The target was the energy transducer TonB from Acetobacteraceae.

Target sequence: MAPPRPGCPDVIGYPAAERQRGVTGAVGLRLRVSDDGRVVEARIAQTSGDAALDEAAQRGIRRCRFVPALRDGVPVWGSRDYRVVFQLD

Starting antibody Fv, numbered sequentially along each chain: VH: QVQLVQSGAEVKKPGASVKVSCKVSGYKVNWPPLHWVRQAPGKGLEWMGGFVDFFHKPIYAQKFQGRVTMTEDTSTDTAYMELSSLRSEDTAVYYCATVPPGIPSNFVLDPWGRGTLVTVSS VL: QSALTQPPSASGSPGQSVTISCTGTSSDVDRLGLVSWYQQHPGKAPKLMIYEVSGRPSGVPDRFSGSKSGNTASLTVSGLQAEDEADYYCSSSNEEDKREVFGTGTKVTVL

In silico complex, binder last:
């Protein structure tokens, strides 16, 4: 799957120590997305159970670009829920 | 890669219930959002509901409120959809589907299970 | 919840273009939100073709394109090929109400 912008999993780095220890999980984030698609705020709504994974998701999601919400065809600010998954192959 | 393996076809009588399973491999069942969609023979796709709430509480389409129950079992990584008080118009293929990890949305469905045919006949 | 309106069928000759519309209703709270398009061949599960109005997943040819204007989204299939003959469904979602609705479906025939 290749979205038209950098993929969120590709820009959200898996912390090296946690990867080596086999730590996996999913982080639920509540985002505030600007009218140009930038993440201006990311709050942890559901922890993965691992603080390093939570922090990596929260920090890294700011490098993702989202399609902004539209009101009558005009980009507007909006909230977005997003889940970051850390999985090992 | 995520795979969704659904339970086999079922035949039910009106008034009965059916519980369709969807085993998730590649992820834990409660990590990606997971949705249920049905399709009556020769008809279109119909969203039934899904686990899109961070707090493990399903959201149901209004049409199915009161008749549908969706659950997840993290010990077996299996999602379930149970539809009660079956009628002949509930005859359909029932699909589970998840959200791909590279798309920042809770409602983009890829991949899909192969579907489970439920036939309701007297 | 109401289904989104699509034409029941569309057709074109190989190499031509077909455009499928997907329209929300004015009477619903379900204004056309973020739109996805799915392709379904007979006996198969749907396949994601377009997400978030115009995004194209990896492996989907660039002859598939999406757009939205007002309360109508469109899928255009250019350079039609025999394998494009299938049913196509739009869907709309709104993150605030956390619900999804599908369109009525369009059967595309390659003549």
């Amino acid at each position: 799957m290749a979205p038209p912008r950098p993929g969120c999993p590709d820009v959200i780095g898996y912390p090296a120590a946690e990867r080596q220890r086999g730590v996996t999980g999913a982080v639920g984030l509540r985002l505030r997305v600007s009218d140009d698609g930038r993440v201006v705020e990311a709050r942890i709504a559901q922890t993965s159970g691992d603080a390093a994974l939570d922090e990596a998701a929260q920090r890294g999601i700011r490098r993702c670009r989202f399609v902004p919400a539209l009101r009558d065809g005009v980009p507007v600010w909006g909230s977005r829920d997003y889940r970051v998954v850390f999985q090992l192959d | 890669q995520v795979q969704l393996v659904q339970s086999g076809a079922e035949v039910k009588k009106p008034g009965a219930s059916v519980k369709v399973s969807c085993k998730v491999s590649g992820y834990k069942v409660n990590w990606p959002p997971l949705h249920w969609v049905r399709q009556a023979p020769g008809k279109g796709l119909e969203w039934m509901g899904g686990f899109v709430d961070f707090f493990h509480k399903p959201i149901y389409a209004q049409k199915f409120q009161g008749r549908v129950t969706m659950t997840e079992d993290t010990s077996t990584d299996t999602a379930y959809m149970e539809l009660s008080s079956l009628r002949s118009e509930d005859t359909a293929v029932y699909y589970c589907a998840t959200v791909p990890p590279g798309i920042p949305s809770n409602f983009v469905l890829d991949p899909w299970g192969r579907g489970t045919l439920v036939t309701v006949s007297s | 919840q109401s289904a989104l309106t699509q034409p029941p069928s569309a057709s074109g000759s190989p190499g031509q273009s077909v455009t499928i519309s997907c329209t929300g209703t004015s009477s619903d709270v379900d204004r056309l939100g973020l739109v996805s398009w799915y392709q379904q061949h007979p006996g198969k599960a749907p396949k994601l073709m377009i997400y978030e109005v115009s995004g194209r997943p990896s492996g989907v040819p660039d002859r598939f394109s999406g757009s939205k204007s007002g309360n109508t989204a469109s899928l255009t299939v250019s350079g039609l090929q025999a394998e494009d003959e299938a049913d196509y469904y739009c869907s709309s979602s709104n993150e605030e109400d956390k619900r999804e609705v599908f369109g009525t479906g369009t059967k595309v025939t390659v003549l």

Nothing was measured experimentally; all structures and outcomes below are computed predictions.

Design 1 combined heavy-chain Pro32Leu (CDR-H1) + light-chain Tyr51His (framework). Neither original residue had assignable contacts, because the starting antibody could not be placed reliably on the target. Per the model, the pair probably boosted affinity greatly, and this design became the current lead. The backbone of heavy-chain Leu32 hydrogen-bonded to target Arg83, whereas light-chain His51 made no persistent contact. Removing proline frees a backbone NH and relaxes the loop, which may have helped, although neither replacement was tested alone.

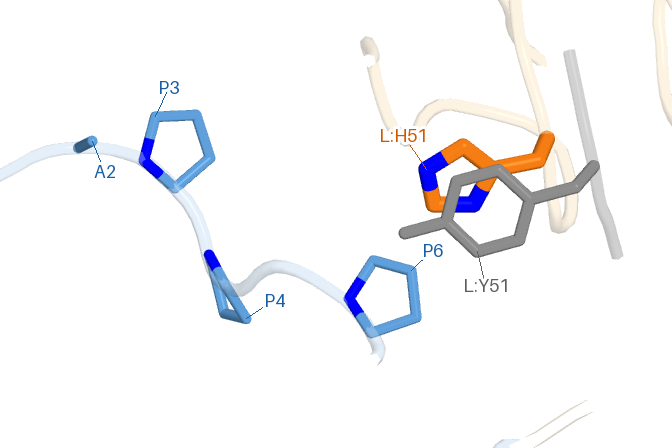
Light-chain Tyr51His near target Ala2, Pro3, Pro4 and Pro6, with the old side chain in gray, the new one in orange and target residues in blue. Here and below, any dashes link polar atoms that lie close in one sampled model; the text follows the consensus of the predictions, so the two can differ.

Design 2 introduced heavy-chain Ile103Leu + Pro104Ile in CDR-H3. The backbone of Ile103 had hydrogen-bonded to target Tyr82, and Pro104 had rested against target Gly7 and Phe66. The prediction was that these replacements strongly disfavored complex formation. No reliable binding mode remained. Loss of the proline ring may have loosened the loop, a larger change than exchanging isoleucine for its isomer.

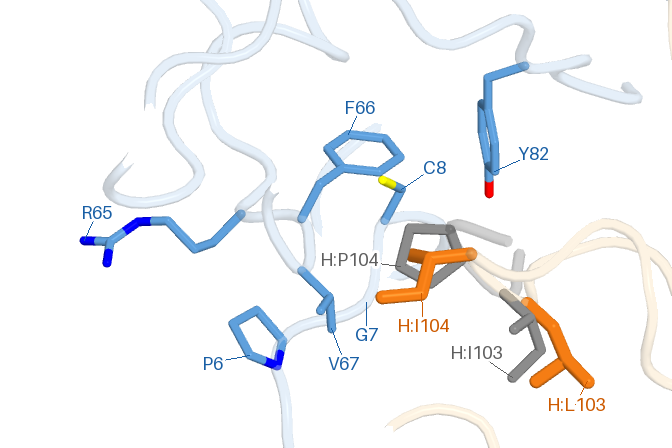
Heavy-chain Ile103Leu + Pro104Ile with target Gly7, Phe66 and Tyr82.

Design 3 carried heavy-chain His56Tyr (CDR-H2) + light-chain Asn94Ile (CDR-L3). His56 had grazed target Gln46, and Asn94 had no regular partner. These replacements were expected to lower affinity sharply relative to the current lead. Heavy-chain Tyr56 hydrogen-bonded to target Gln46, heavy-chain Leu32 gained packing against target Val85, and light-chain Ile94 stayed out of contact. These contacts did not explain the decline.

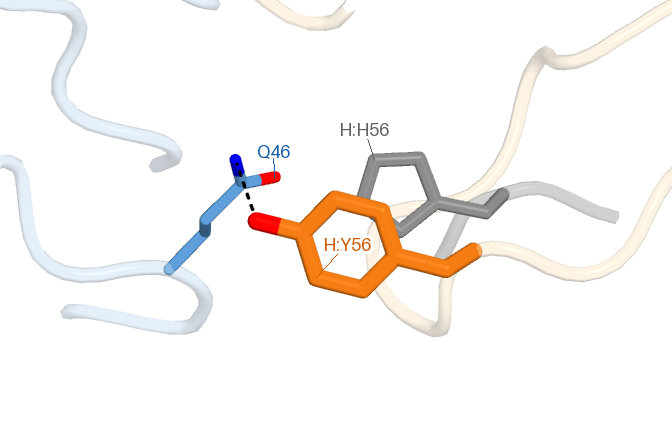
Heavy-chain His56Tyr beside target Gln46.

Design 4 comprised heavy-chain Phe51Ile + Phe54Lys (CDR-H2) + light-chain Leu32Ser (CDR-L1). Phe54 had lain across target Gly28, Leu29, Ala45, Gln46, Asp81 and Arg83 on the β-sheet, while Phe51 and Leu32 had only brushed target Arg83 and Leu70, respectively. According to the model, affinity probably fell far below that of the current lead. The antibody could no longer be positioned with confidence. Exchanging a broadly packed ring for a flexible cation near target Arg83 was a plausible cause.

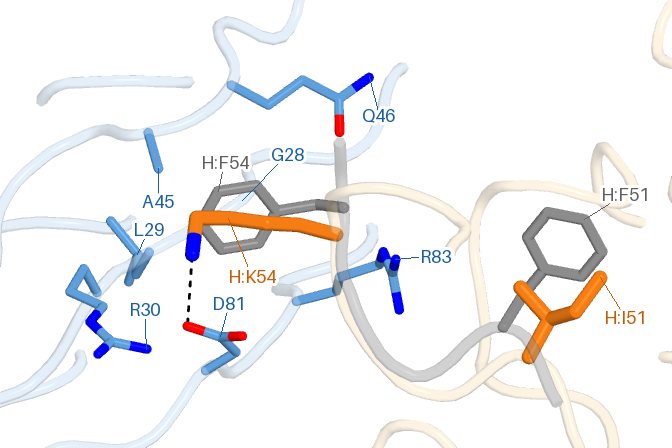
Heavy-chain Phe51Ile + Phe54Lys with target Gly28, Leu29, Ala45, Gln46, Asp81 and Arg83.

Design 5 paired heavy-chain Asp53Trp + Phe55His in CDR-H2. Asp53 had hydrogen-bonded through its backbone to target Arg83 while lying near the like-charged target Asp81, and Phe55 had leaned on target Arg30. In the model, the pair likely disfavored complex formation by a wide margin. The placement became uncertain. Any relief of charge repulsion may have been outweighed by the bulk of tryptophan or weaker packing by histidine.

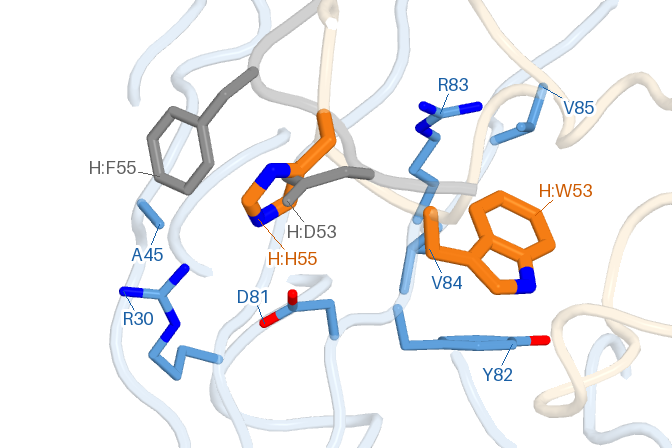
Heavy-chain Asp53Trp + Phe55His, laid onto the earlier design's pose, with target Arg30, Asp81 and Arg83.

Design 6 contained heavy-chain Pro104Val + light-chain Leu32Met + Asn94Val. Pro104 had contacted target Gly7 and Phe66, Leu32 had skimmed target Leu70, and Asn94 had no stable contact. The set was expected to lower affinity. Heavy-chain Val104 packed against target Phe66 and Tyr82, while neither light-chain residue engaged the target consistently. Valine thus supplied hydrophobic contact, but perhaps not the backbone restraint of proline.

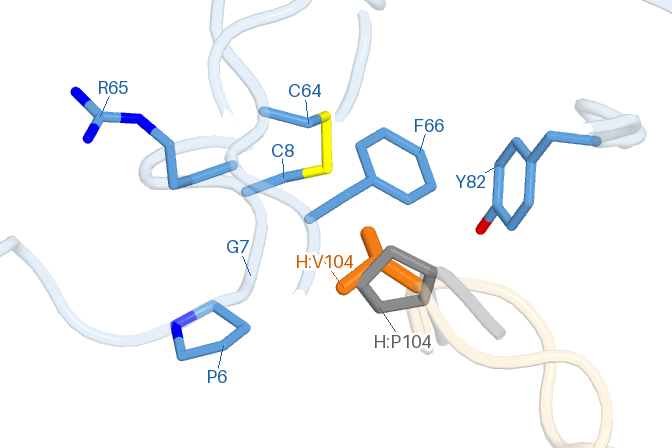
Heavy-chain Pro104Val with target Gly7, Phe66 and Tyr82.

Design 7 combined heavy-chain Tyr27Phe + Phe54Ile + Pro104His, one in each CDR. Tyr27 had packed against target Val85 and Gln87, Phe54 against the sheet around target Gly28, and Pro104 against target Gly7 and Phe66. Per the model, these replacements probably lowered affinity substantially. Phe27 retained only target Val85, and Ile54 reached target Arg30 but lost Gly28 and Gln46. His104 hydrogen-bonded to the backbone of target Pro6 and contacted target Cys8, Phe66 and Tyr82. The new contacts apparently did not compensate for losing a hydroxyl, a flat ring and a proline together.

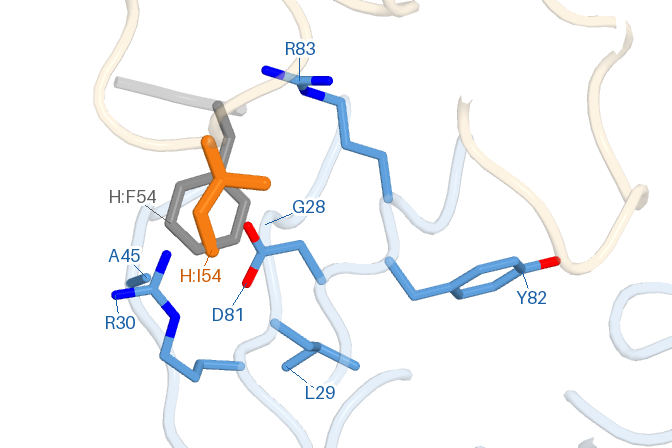
Heavy-chain Phe54Ile with target Gly28, Leu29, Arg30, Ala45, Asp81 and Arg83.

Design 8 introduced heavy-chain Asn30Gln + Pro104Trp + light-chain Glu96Tyr. Asn30 (CDR-H1) had lightly touched target Arg83, Pro104 had sat against target Gly7 and Phe66, and Glu96 (CDR-L3) had formed a salt bridge with target Arg71. The combination was predicted to disfavor complex formation strongly. Heavy-chain Gln30 remained peripheral, but heavy-chain Trp104 and light-chain Tyr96 both packed extensively around target Val67 and Arg80, and the heavy-chain Trp31 backbone gained a hydrogen bond to target Arg83. However, the salt bridge disappeared, as did the bond from heavy-chain Ile103 to target Tyr82 and the packing of light-chain Leu34 against target Val67. The large rings may have displaced the loops.

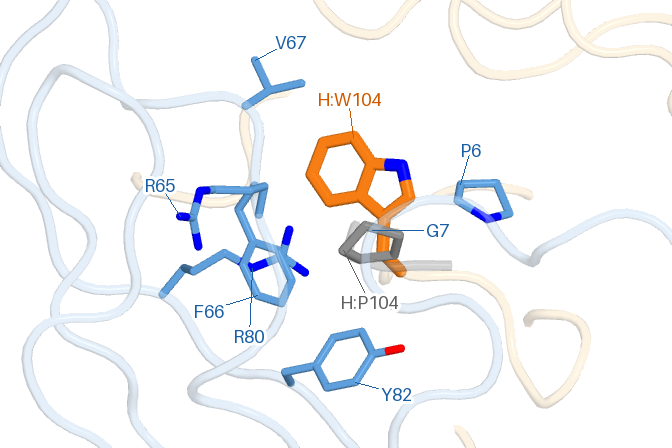
Heavy-chain Pro104Trp with target Pro6, Phe66, Val67, Arg80 and Tyr82.

Design 9 carried heavy-chain Asn30Thr + light-chain Asn94Ile. Asn30 had made marginal contact with target Arg83, and Asn94 had no steady partner. The pair was expected to reduce affinity. Contacts at both positions were essentially unchanged and offered no explanation. Asparagine often supports turns, so the β-branched replacements may instead have disturbed loop shape.

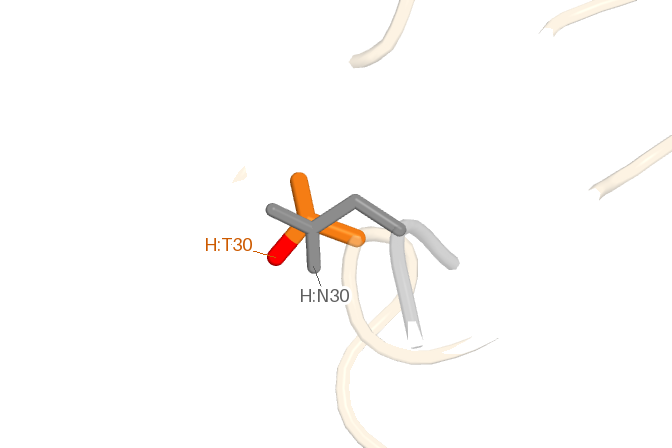
Heavy-chain Asn30Thr, with no target residue close enough to be drawn.

Design 10 comprised heavy-chain Tyr27Val + Pro33Leu (CDR-H1) + light-chain Asp30Glu (CDR-L1). Tyr27 had rested on target Val85 and Gln87, and Pro33 had grazed target Arg83. Asp30 had hydrogen-bonded to the backbone of target Asp72 despite their shared charge. The model indicated that affinity probably dropped steeply. No dependable pose was obtained. A shorter side chain at heavy-chain 27, lost rigidity at heavy-chain 33 or altered hydrogen-bond geometry in the light chain could each have contributed.

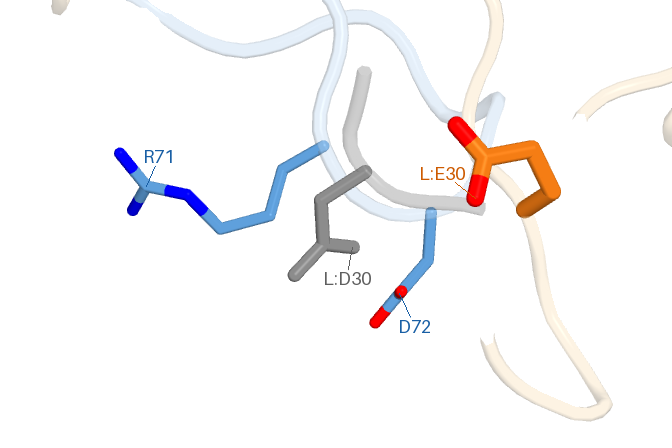
Light-chain Asp30Glu, laid onto the earlier design's pose, with target Arg71 and Asp72.

Design 11 paired heavy-chain Gly102Pro (CDR-H3) + light-chain His51Trp. Gly102 had shared a backbone hydrogen bond with target Cys8, and His51 had no lasting contact. The pair likely left predicted complex formation about unchanged, and the current lead was retained. Heavy-chain Pro102, lacking an amide hydrogen, only brushed target Gly7, Cys8 and Pro9. Heavy-chain Phe55 lost target Arg30, and heavy-chain Ile103 lost its bond to target Tyr82. In exchange, light-chain Trp51 packed against target Arg5, heavy-chain Pro104 reached target Tyr82, and light-chain Glu52 formed a salt bridge with target Arg80. Gains and losses appeared to cancel.

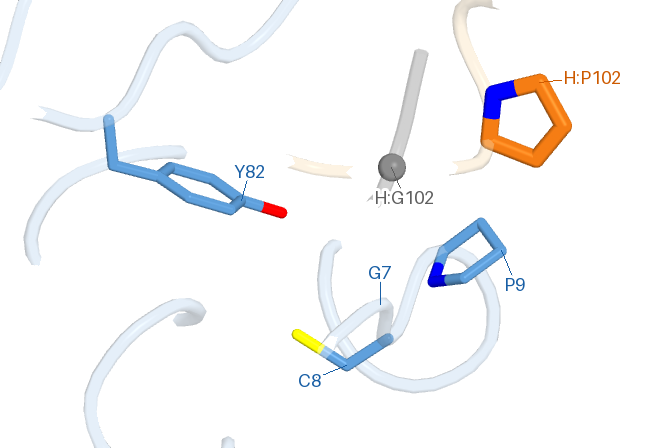
Heavy-chain Gly102Pro with target Gly7, Cys8, Pro9 and Tyr82.

Design 12 contained heavy-chain Asn30Asp + Phe54Tyr + Pro104Leu. Asn30 had skimmed target Arg83, Phe54 had covered the sheet around target Gly28 and Ala45, and Pro104 had contacted target Gly7 and Phe66. These replacements were expected to lower affinity markedly. The Asp30 backbone hydrogen-bonded to target Arg83, and Leu104 added contact with target Cys8 and Tyr82. Tyr54, however, kept only a glancing contact with target Arg83, and heavy-chain Phe55 left target Arg30. The phenylalanine site may have had no room for a hydroxyl.

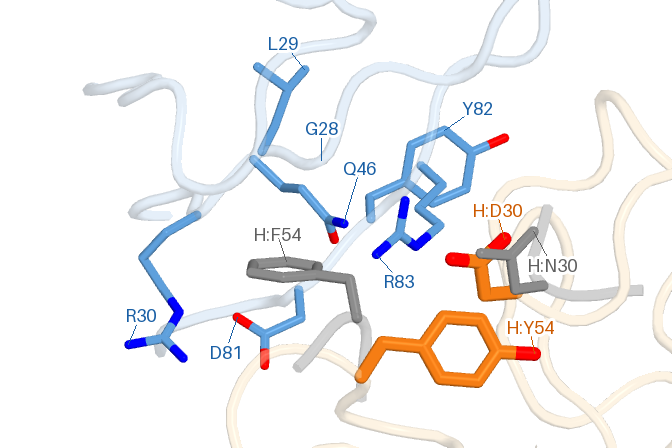
Heavy-chain Asn30Asp + Phe54Tyr with target Gly28, Arg30, Gln46, Asp81 and Arg83.

Design 13 combined heavy-chain Trp31Asn (CDR-H1) + light-chain Gly33Asp (CDR-L1). Trp31 had spanned target Thr24, Gly25, Ala26, Val85 and Gln87, whereas Gly33 had just reached target Leu70. Per the model, the pair probably lowered affinity greatly. The complex had no well-defined arrangement. Small target residues leave a shallow surface suited to an indole ring, which asparagine presumably could not cover, though the added light-chain charge may also have mattered.

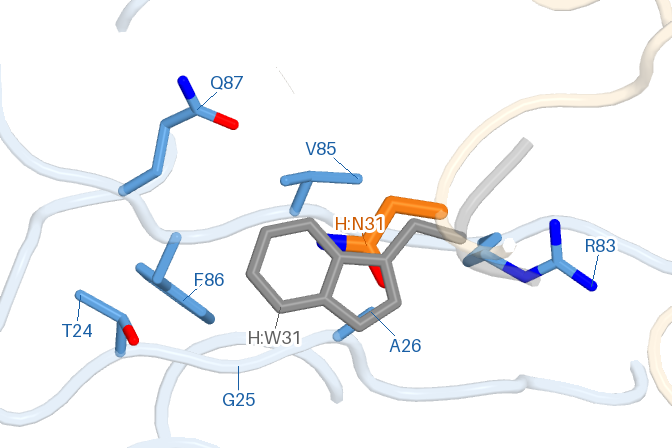
Heavy-chain Trp31Asn with target Thr24, Gly25, Ala26, Val85 and Gln87.

Design 14 introduced heavy-chain Leu32Lys + light-chain Asp30Pro + Glu95Arg. The Leu32 backbone had bonded to target Arg83, Asp30 had bonded to the backbone of target Asp72, and Glu95 (CDR-L3) had lain against target Arg80. The set was computed to disfavor complex formation strongly. No trustworthy pose emerged. Placing cations beside target arginines probably introduced repulsion, and proline could not reproduce the aspartate side-chain hydrogen bond.

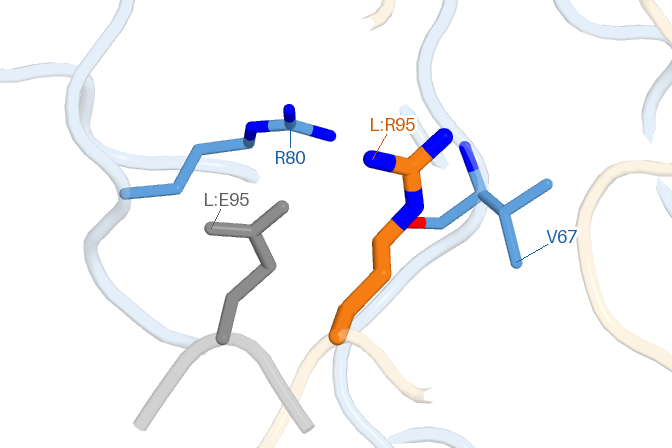
Light-chain Glu95Arg with target Val67 and Arg80.

Design 15 carried heavy-chain Phe54Ile + Asn106Tyr. Phe54 had packed broadly on the target sheet, and Asn106 (CDR-H3) had hydrogen-bonded to the backbone of target Asp81. The pair was expected to weaken affinity. Ile54 kept target Gly28, Ala45 and Asp81 and gained a backbone bond to target Arg83, while Tyr106 lay along target Asp81, Tyr82 and Arg83. Heavy-chain Leu32 reached target Val85, but heavy-chain Asp53 and Ile103 lost their backbone bonds and Phe55 lost target Arg30. Reduced coverage of the sheet and fewer polar links to its strand probably outweighed the gains.

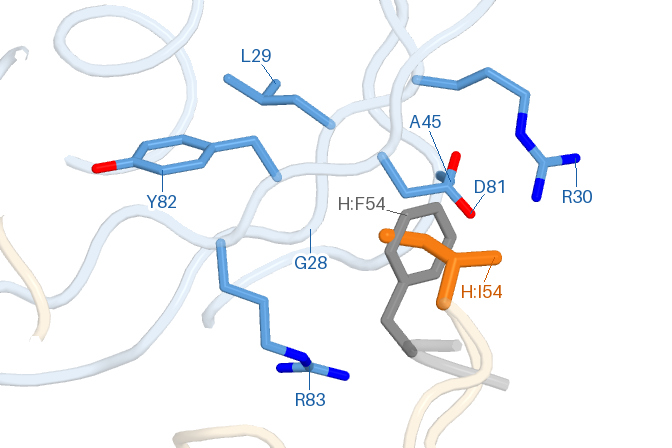
Heavy-chain Phe54Ile with target Gly28, Ala45, Asp81 and Arg83.

Design 16 comprised heavy-chain Ile103Leu + Ser105Gly (CDR-H3) + light-chain Gly33Asn. Ile103 had made a backbone bond to target Tyr82, Ser105 had grazed the same residue, and Gly33 had brushed target Leu70. According to the model, these replacements probably boosted affinity, and the design became the current lead. Heavy-chain Gly105 formed a backbone-to-backbone hydrogen bond with target Asp81, Leu103 only skimmed target Tyr82, and light-chain Asn33 packed against target Leu70. Elsewhere in the heavy chain, Leu32 and Pro33 settled against target Arg83 and Asp53 formed a salt bridge with target Arg30. Asp53 lost its bond to target Arg83, while Phe55 and Pro104 left target Arg30 and Gly7, respectively. Glycine may have let CDR-H3 align with the strand, although no replacement was isolated. The presence of Ile103Leu here suggested that Pro104Ile had been the liability in design 2.

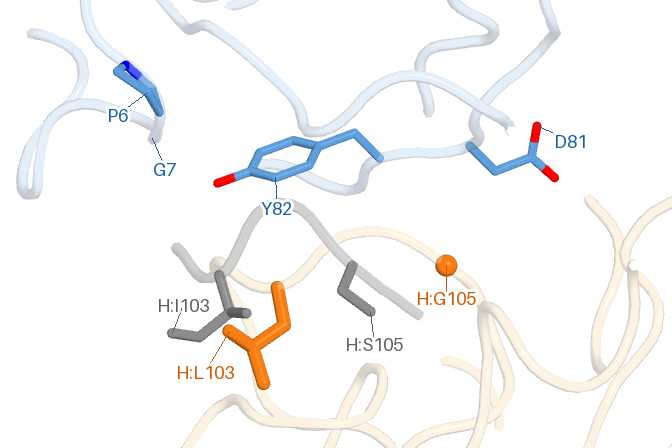
Heavy-chain Ile103Leu + Ser105Gly with target Pro6, Gly7, Asp81 and Tyr82.

Design 16 was the best overall, carrying heavy-chain Pro32Leu + Ile103Leu + Ser105Gly and light-chain Gly33Asn + Tyr51His. It was predicted to bind far better than the starting antibody, with moderate confidence in the interface.

Final sequence: VH: QVQLVQSGAEVKKPGASVKVSCKVSGYKVNWLPLHWVRQAPGKGLEWMGGFVDFFHKPIYAQKFQGRVTMTEDTSTDTAYMELSSLRSEDTAVYYCATVPPGLPGNFVLDPWGRGTLVTVSS VL: QSALTQPPSASGSPGQSVTISCTGTSSDVDRLNLVSWYQQHPGKAPKLMIHEVSGRPSGVPDRFSGSKSGNTASLTVSGLQAEDEADYYCSSSNEEDKREVFGTGTKVTVL

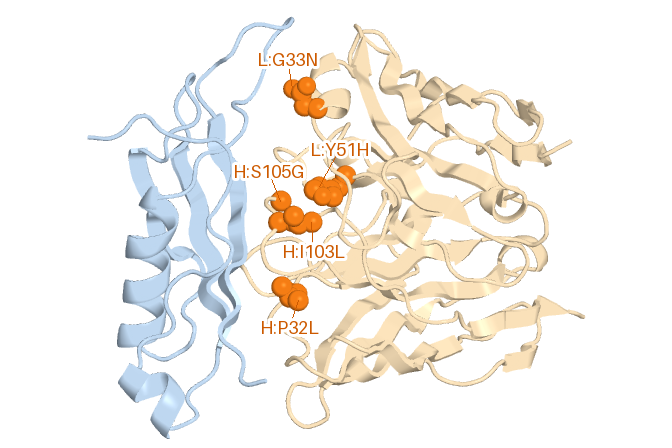
The final complex, with the target in pale blue, the antibody in pale orange and side chains differing from the start as orange spheres.

The predictions favored a binder centered on the target strand from Arg80 to Val85 and the adjoining sheet. Heavy-chain aromatics supplied the broadest packing: Phe54 over target Gly28, Leu29 and Ala45, Trp31 over target Thr24 to Ala26, and Tyr27 against target Val85 and Gln87, with a hydrogen bond to the latter. Nonpolar heavy-chain Leu32 and Pro33 suited target Arg83. In CDR-H3, the favored arrangement placed Pro104 against target Phe66 and Tyr82, with Gly102 and Gly105 offering backbone bonds to target Tyr82 and Asp81, and polar Asn106 bonding to target Asp81 and Arg83. Salt bridges joined heavy-chain Asp53 to target Arg30, light-chain Glu52 to target Arg80 and light-chain Lys98 to target Asp81, while neutral light-chain Asn33 met target Leu70.

The predictions argued against shrinking the heavy-chain aromatics, adding a hydroxyl to heavy-chain Phe54, replacing heavy-chain Pro104, making light-chain Asn94 hydrophobic or adding cations near the target's arginines. Because every design combined replacements, these preferences remained inferences, and additional contacts alone did not ensure better predicted binding.